The target is a toxin-antitoxin system YwqK family antitoxin from a Gemmatimonadota bacterium.

Target sequence, possibly a single domain: MTRILSLIGVVLVVGCGGPEPRDMETLQDPEPRDMGTLRGVDGLYLNPEEGQPYSGPVFGENNGKRMTGYLRDGKWDGPFESYHENGQLRRRGTYKDGVEDGPVEEYYDNGQVYEKGTYKDGEPCGEWFEGRTVTYDPC

Starting minibinder: MEKEREEHIKKYIKEQLEKAQKMYEKYKKGEIKAKELGFFEDYPPEGGGALGPVRKRLKKAAKTMDNVELMELEIKILKKLLE

All structures and effects on binding described here are computed, not measured.

Problem. Glu4, in the binder's first helix, rests against target Tyr108. With Glu4Leu, is predicted binding tightened or loosened?

Solution. Loosened, by the look of it, so the starting design remains the incumbent, the best so far. The candidate cannot be placed reliably on the target. Leucine could in principle pack against tyrosine too, so this site may prefer a polar or acidic residue.

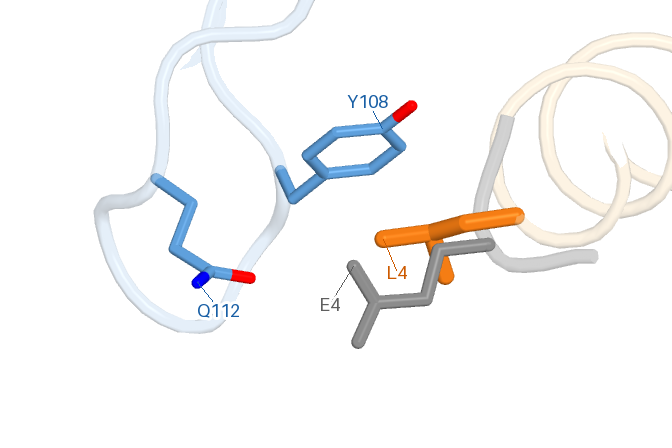
Glu4Leu beside target Tyr108 and Gln112, with the old side chain gray, the new one orange and target residues blue. Dashes in these pictures mark polar contacts in a single prediction; the text follows the consensus of the predictions, so the two can differ.

Problem. Binder Ile9 grazes target Tyr114, and Glu36, in the binder's loop, grazes target Arg39, Gly40 and Val41. Does Ile9Thr/Glu36Gln gain or lose predicted affinity?

Solution. Neither; modelled affinity is about the same, and the incumbent stays. Thr9 hydrogen-bonds to target Tyr114, Gln36 brushes only target Gly40, and the binder's Gly49 backbone bonds to target Glu115. The new bonds may merely repay the cost of displacing water.

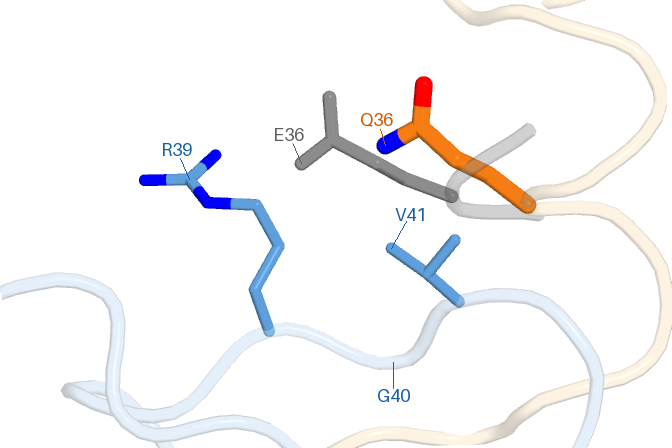
Glu36Gln with target Arg39, Gly40 and Val41.

Problem. In the first helix, His8 hydrogen-bonds to target Glu106 and packs against it, Tyr108 and Tyr114. Binder Lys22 has no lasting contact. How does His8Asp/Lys22Gln change predicted affinity?

Solution. It probably lowers it greatly, and the pair is discarded. No dependable bound arrangement emerges. Aspartate would remove a packed ring and put negative charge beside target Glu106, making it the likelier culprit, though it is not tested alone.

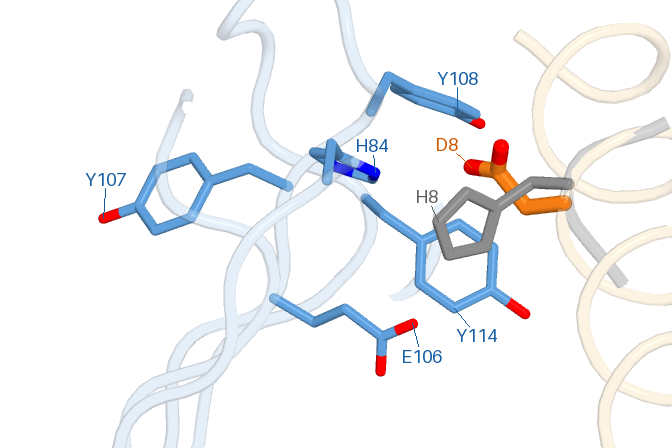
His8Asp laid onto the incumbent's pose, with target Glu106, Tyr108 and Tyr114.

Problem. Gly49, in the binder's second helix, lightly touches target Glu115 and Tyr119. Does Gly49Leu improve predicted binding?

Solution. Yes, and this candidate becomes the incumbent. Leu49 makes a backbone hydrogen bond to target Glu115 and nestles against Glu115, Pro124, Trp128 and Glu130. It probably covers a partly hydrophobic patch that glycine leaves bare.

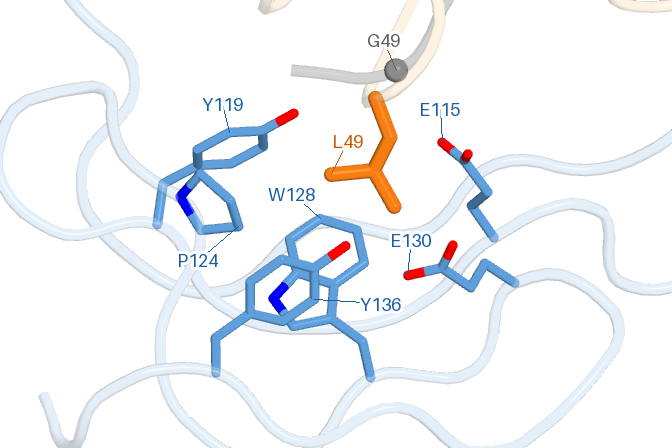
Gly49Leu with target Glu115, Pro124, Trp128 and Glu130.

Problem. Binder Leu49 occupies that patch, while Asn67, in the third helix, has no stable partner. True or false: with Leu49Met/Asn67Gln, the binder is expected to bind less well than the incumbent.

Solution. True, predicted binding weakens, and neither substitution is kept. The binder shifts, Met49 retains leucine's contacts and adds target Tyr136, and Gln67 skims target Asp42. These contacts do not explain the loss.

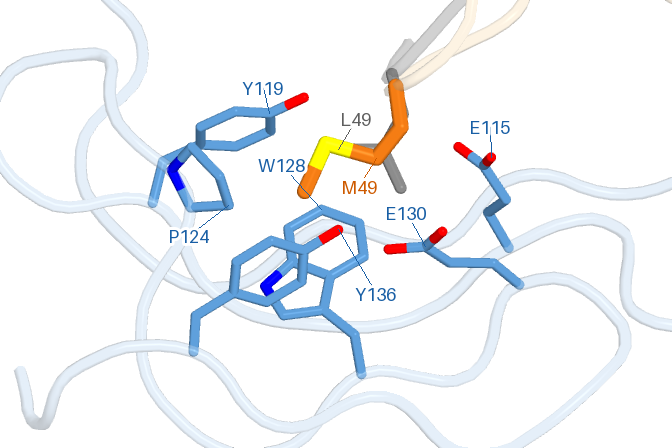
Leu49Met with target Glu115, Pro124, Trp128 and Tyr136.

Problem. In the binder's loop, Lys35 lies against target Val41 and Asp42, bonding backbone to backbone with the latter. Binder Glu41 has no regular contact. With Lys35Asn/Glu41Met, is modelled binding tightened or loosened?

Solution. Seemingly neither, so the incumbent stands. In a shifted pose, Asn35 loses the packing but keeps the backbone bond, and Met41 finds no partner. The backbone may matter more than the side chain at position 35.

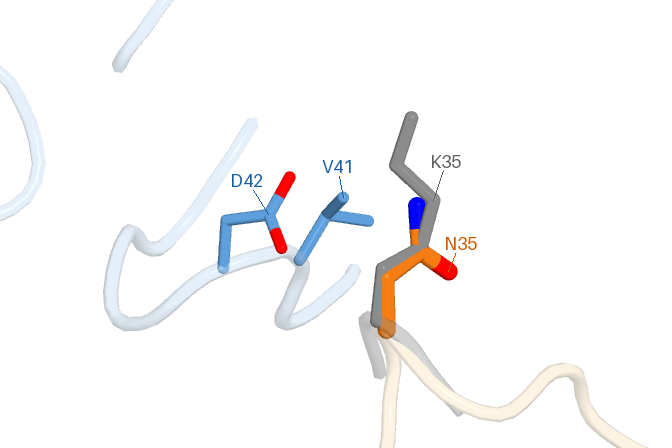
Lys35Asn with target Val41 and Asp42.

Problem. Tyr43, in the same loop, leans on target Asn62. Does Tyr43Phe gain or lose predicted affinity?

Solution. Neither, and tyrosine stays. The binder shifts and Phe43 meets the hydrophobic target residues Met67, Trp76 and Phe80. However, binder Pro44 and Glu46 lose their packing against target Trp76 and Arg91, respectively, which may cancel the gain.

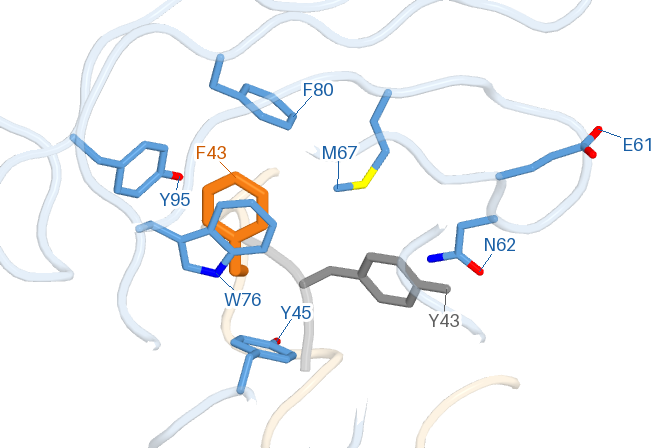
Tyr43Phe with target Asn62, Met67, Trp76 and Phe80.

Problem. Neither Gly38 in the binder's loop nor Gly52 in its second helix consistently touches the target. How does Gly38Leu/Gly52Leu change computed affinity?

Solution. It probably raises it, and both substitutions are carried forward. Leu38 packs against target Gly40 and Tyr45, and Leu52 against target Pro124. The pose adjusts, adding backbone hydrogen bonds from binder Asp42 and Pro45 to target Trp76 and Arg91. Extra buried nonpolar surface plausibly helps, though the credit cannot be divided.

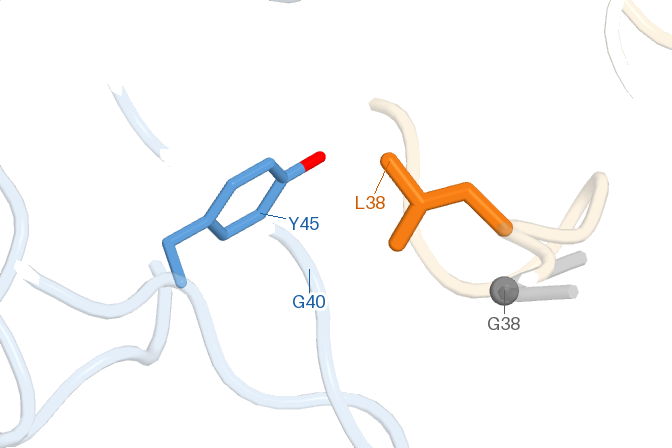
Gly38Leu with target Gly40 and Tyr45.

Problem. Gly48, in the binder's loop, brushes target Arg91, Glu106, Tyr114, Glu115 and Tyr119. Does Gly48Glu improve predicted binding?

Solution. No, modelled binding is far worse, and glycine stays. The candidate has no trustworthy pose. Glutamate probably crowds this close approach and brings its charge near the target's glutamates.

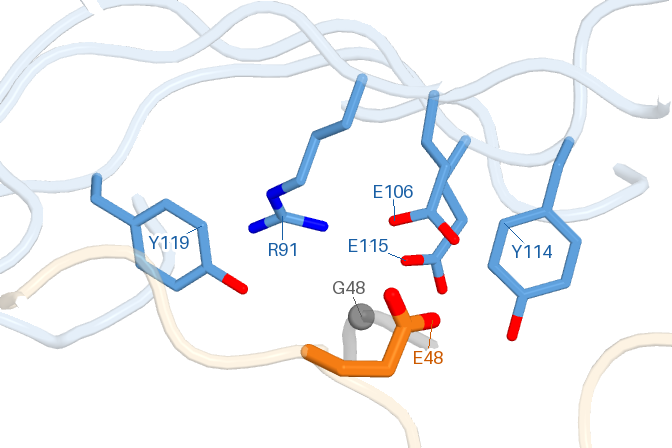
Gly48Glu laid onto the incumbent's pose, with target Arg91, Glu106 and Glu115.

Problem. Binder Glu36 now forms a salt bridge with target Arg39, and binder Tyr43 grazes target Tyr45 and Trp76. True or false: Glu36Ile/Tyr43Leu is predicted to bind less well than the incumbent.

Solution. True, and the pair is dropped. Leu43 keeps the same light contacts, but Ile36 has no partner, and binder Glu15 loses its salt bridge to target Arg90. Lost charge pairing may contribute, although the substitutions are not separated.

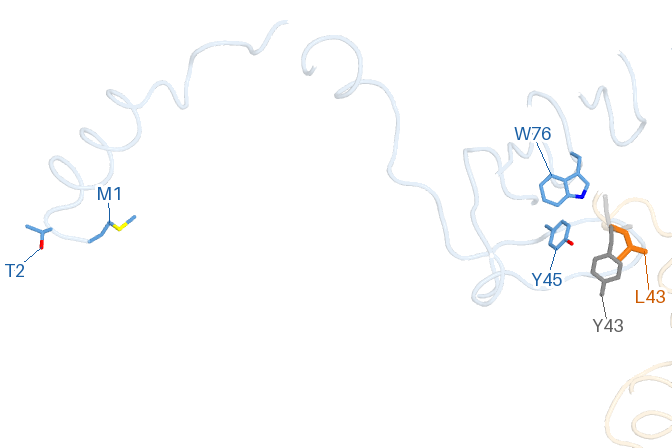
Tyr43Leu with target Tyr45 and Trp76.

Problem. Arg5, in the first helix, packs against target Tyr114 and Glu115 and forms a salt bridge with the latter. Lys56, in the second helix, pairs with target Glu123. With Arg5Lys/Lys56Pro, is predicted binding tightened or loosened?

Solution. Greatly loosened, it appears, so the incumbent holds. Lys5 still meets target Tyr114 but pairs with Glu130 instead. Pro56 makes no lasting contact, and binder Gly47 loses its backbone bonds to target Glu106 and Tyr114. Proline may disrupt the helix, but either substitution could contribute.

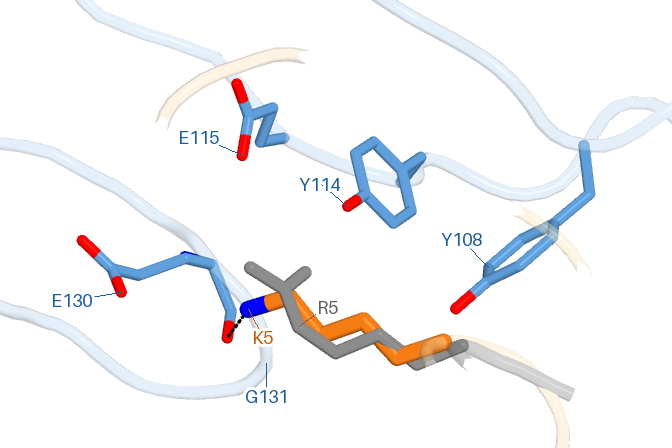
Arg5Lys with target Tyr114, Glu115 and Glu130.

Problem. Lys19 and Lys59, in the binder's first and second helices, have no persistent target contacts. Does Lys19Asn/Lys59Glu gain or lose affinity?

Solution. Neither; predicted affinity hardly moves, and the pair is not kept. Asn19 hydrogen-bonds to target Asn62 and Asn63, while binder Lys11 comes near target Lys65. Repulsion between those lysines may offset the new bonds.

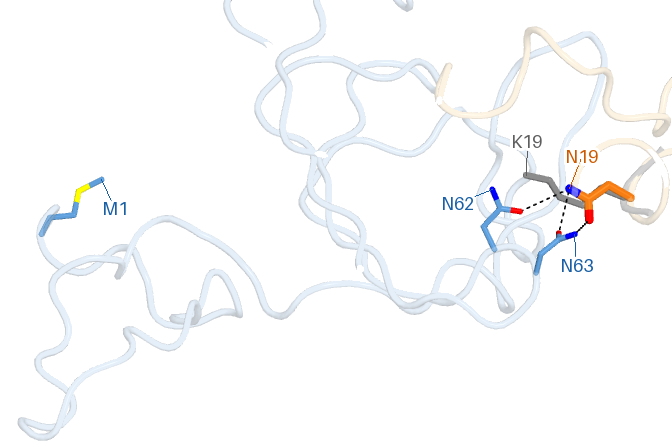
Lys19Asn with target Asn62 and Asn63.

Problem. The incumbent's Arg5 lies against target Tyr114 and pairs with target Glu115. How does Arg5Gln change predicted affinity?

Solution. It probably lowers it sharply, so arginine stays. Gln5 makes no stable contact, and the binder adopts a different pose. This lone substitution suggests that arginine's reach and positive charge help seat the first helix.

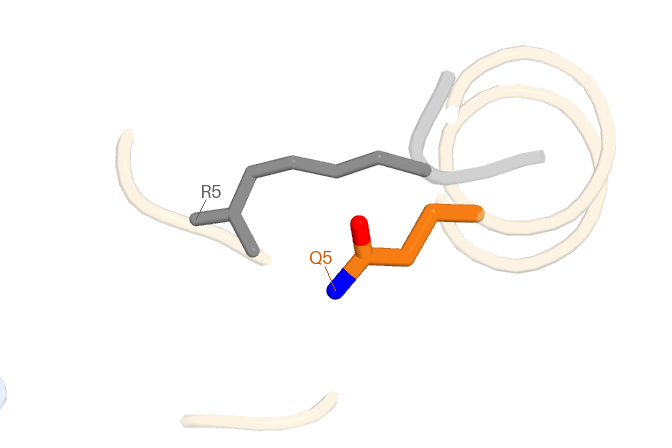
Arg5Gln, with the earlier binder laid onto the candidate's pose.

Problem. Tyr12, in the first helix, only grazes target Arg90. Binder Lys35 rests on target Val41 and shares a backbone bond with target Asp42. Does Tyr12Ala/Lys35Glu improve predicted binding?

Solution. Yes, and the candidate becomes the incumbent. Ala12 still grazes target Arg90, and Glu35 keeps only the backbone bond. Binder Lys11 gains a hydrogen bond to target His84 but nears the like-charged Arg90, while binder Arg5 loses its salt bridge. These mixed changes do not clearly explain the gain, and neither substitution can claim it alone.

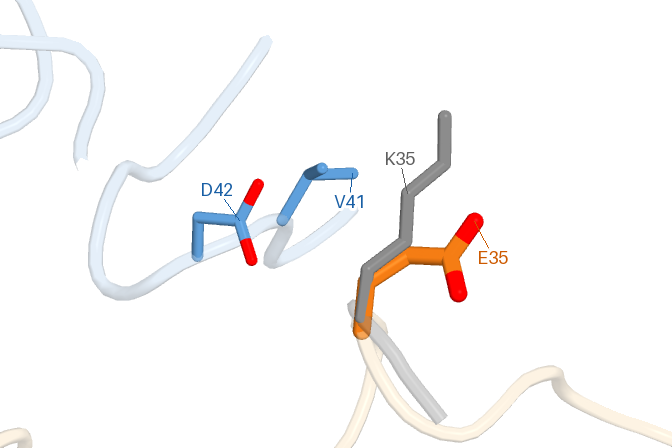
Lys35Glu with target Val41 and Asp42.

Problem. Asp66, in a later binder loop, has no regular target partner. True or false: with Asp66Glu, the binder is expected to bind less well than the incumbent.

Solution. False; it is predicted to bind about as well, and aspartate stays. Glu66 keeps the charge and likewise finds no partner, so the interface probably feels little difference.

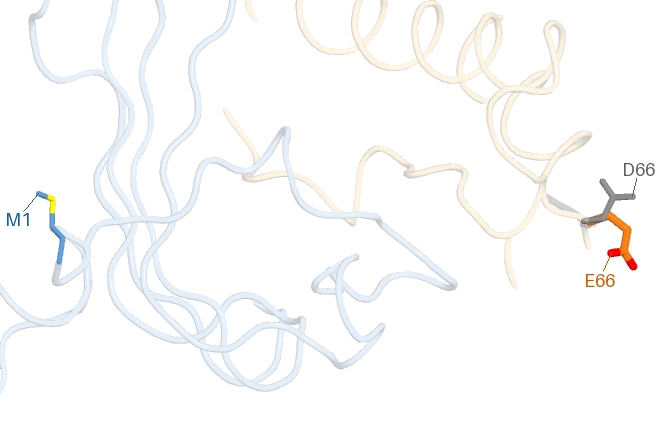
Asp66Glu with target Met1.

Problem. In the binder's loop, the Asp42 backbone hydrogen-bonds to target Tyr45 and Trp76. Binder Glu46 hydrogen-bonds to target Ser82 and packs against target Arg90 in a salt bridge. With Asp42Lys/Glu46Phe, is modelled binding tightened or loosened?

Solution. Seemingly neither, and the incumbent remains. Lys42 keeps the bond to target Trp76 and touches Gly43, Phe46 lies against target Arg90 and Glu106, and binder Arg5 regains its salt bridge. These gains may balance the lost polar contacts.

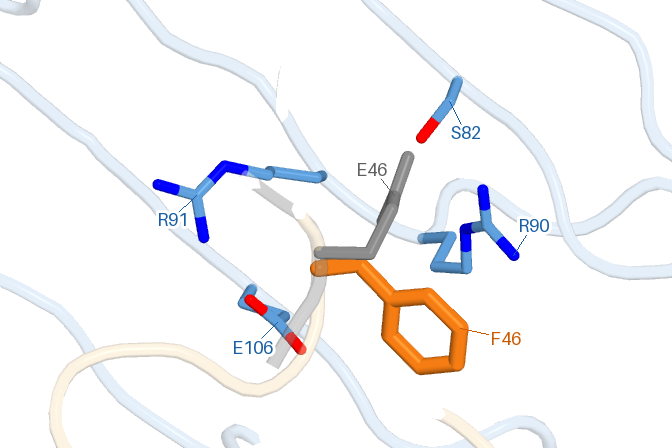
Glu46Phe with target Ser82, Arg90 and Glu106.

Problem. Binder Glu46 still engages target Ser82 and Arg90. Does Glu46Met alone gain or lose affinity?

Solution. Neither; computed affinity is essentially unchanged, and glutamate stays. Met46 packs against target Arg90 without the polar bonds, while binder Arg5 and Lys11 gain salt bridges to target Glu115 and Asp109. Packing at position 46 may suffice when contacts elsewhere compensate.

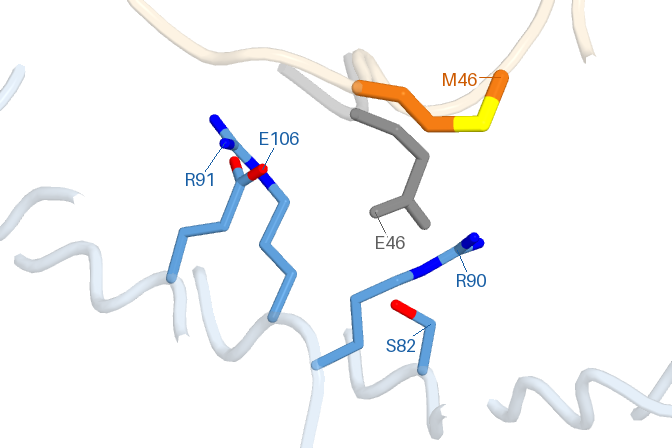
Glu46Met with target Ser82, Arg90 and Glu106.

The best design overall carries Tyr12Ala/Lys35Glu/Gly38Leu/Gly49Leu/Gly52Leu. It has a confidently modelled interface and is predicted to bind far better than the starting design.

Final sequence: MEKEREEHIKKAIKEQLEKAQKMYEKYKKGEIKAEELLFFEDYPPEGGLALLPVRKRLKKAAKTMDNVELMELEIKILKKLLE

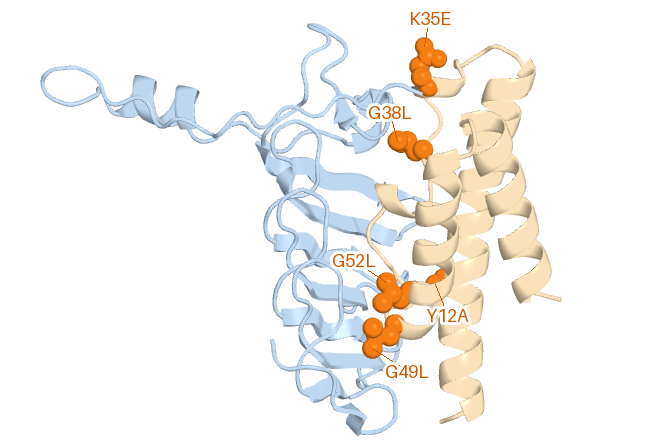
The final complex, with the target pale blue, the binder pale orange and side chains that differ from the start as orange spheres.

The predictions favor leucine where a binder glycine leaves nonpolar target surface uncovered. The clearest case is position 49, against target Pro124 and Trp128, with positions 38 and 52 supported as a pair. In the first helix, they favor keeping acidic Glu4, long, basic Arg5 and probably the His8 ring, set against target Glu106, Tyr108 and Tyr114. Salt bridges from binder Glu36 and Lys56 to target Arg39 and Glu123 also look worth keeping, though that evidence comes from paired substitutions.

The binder's loop holds on largely through backbone hydrogen bonds, and positions 35, 42 and 46 tolerate quite different side chains. The predictions argue against glutamate in place of Gly48 and, less directly, against aspartate at position 8, methionine at 49 and proline at 56. Substitutions away from the interface, or ones that just trade one contact for another, offer little expected gain.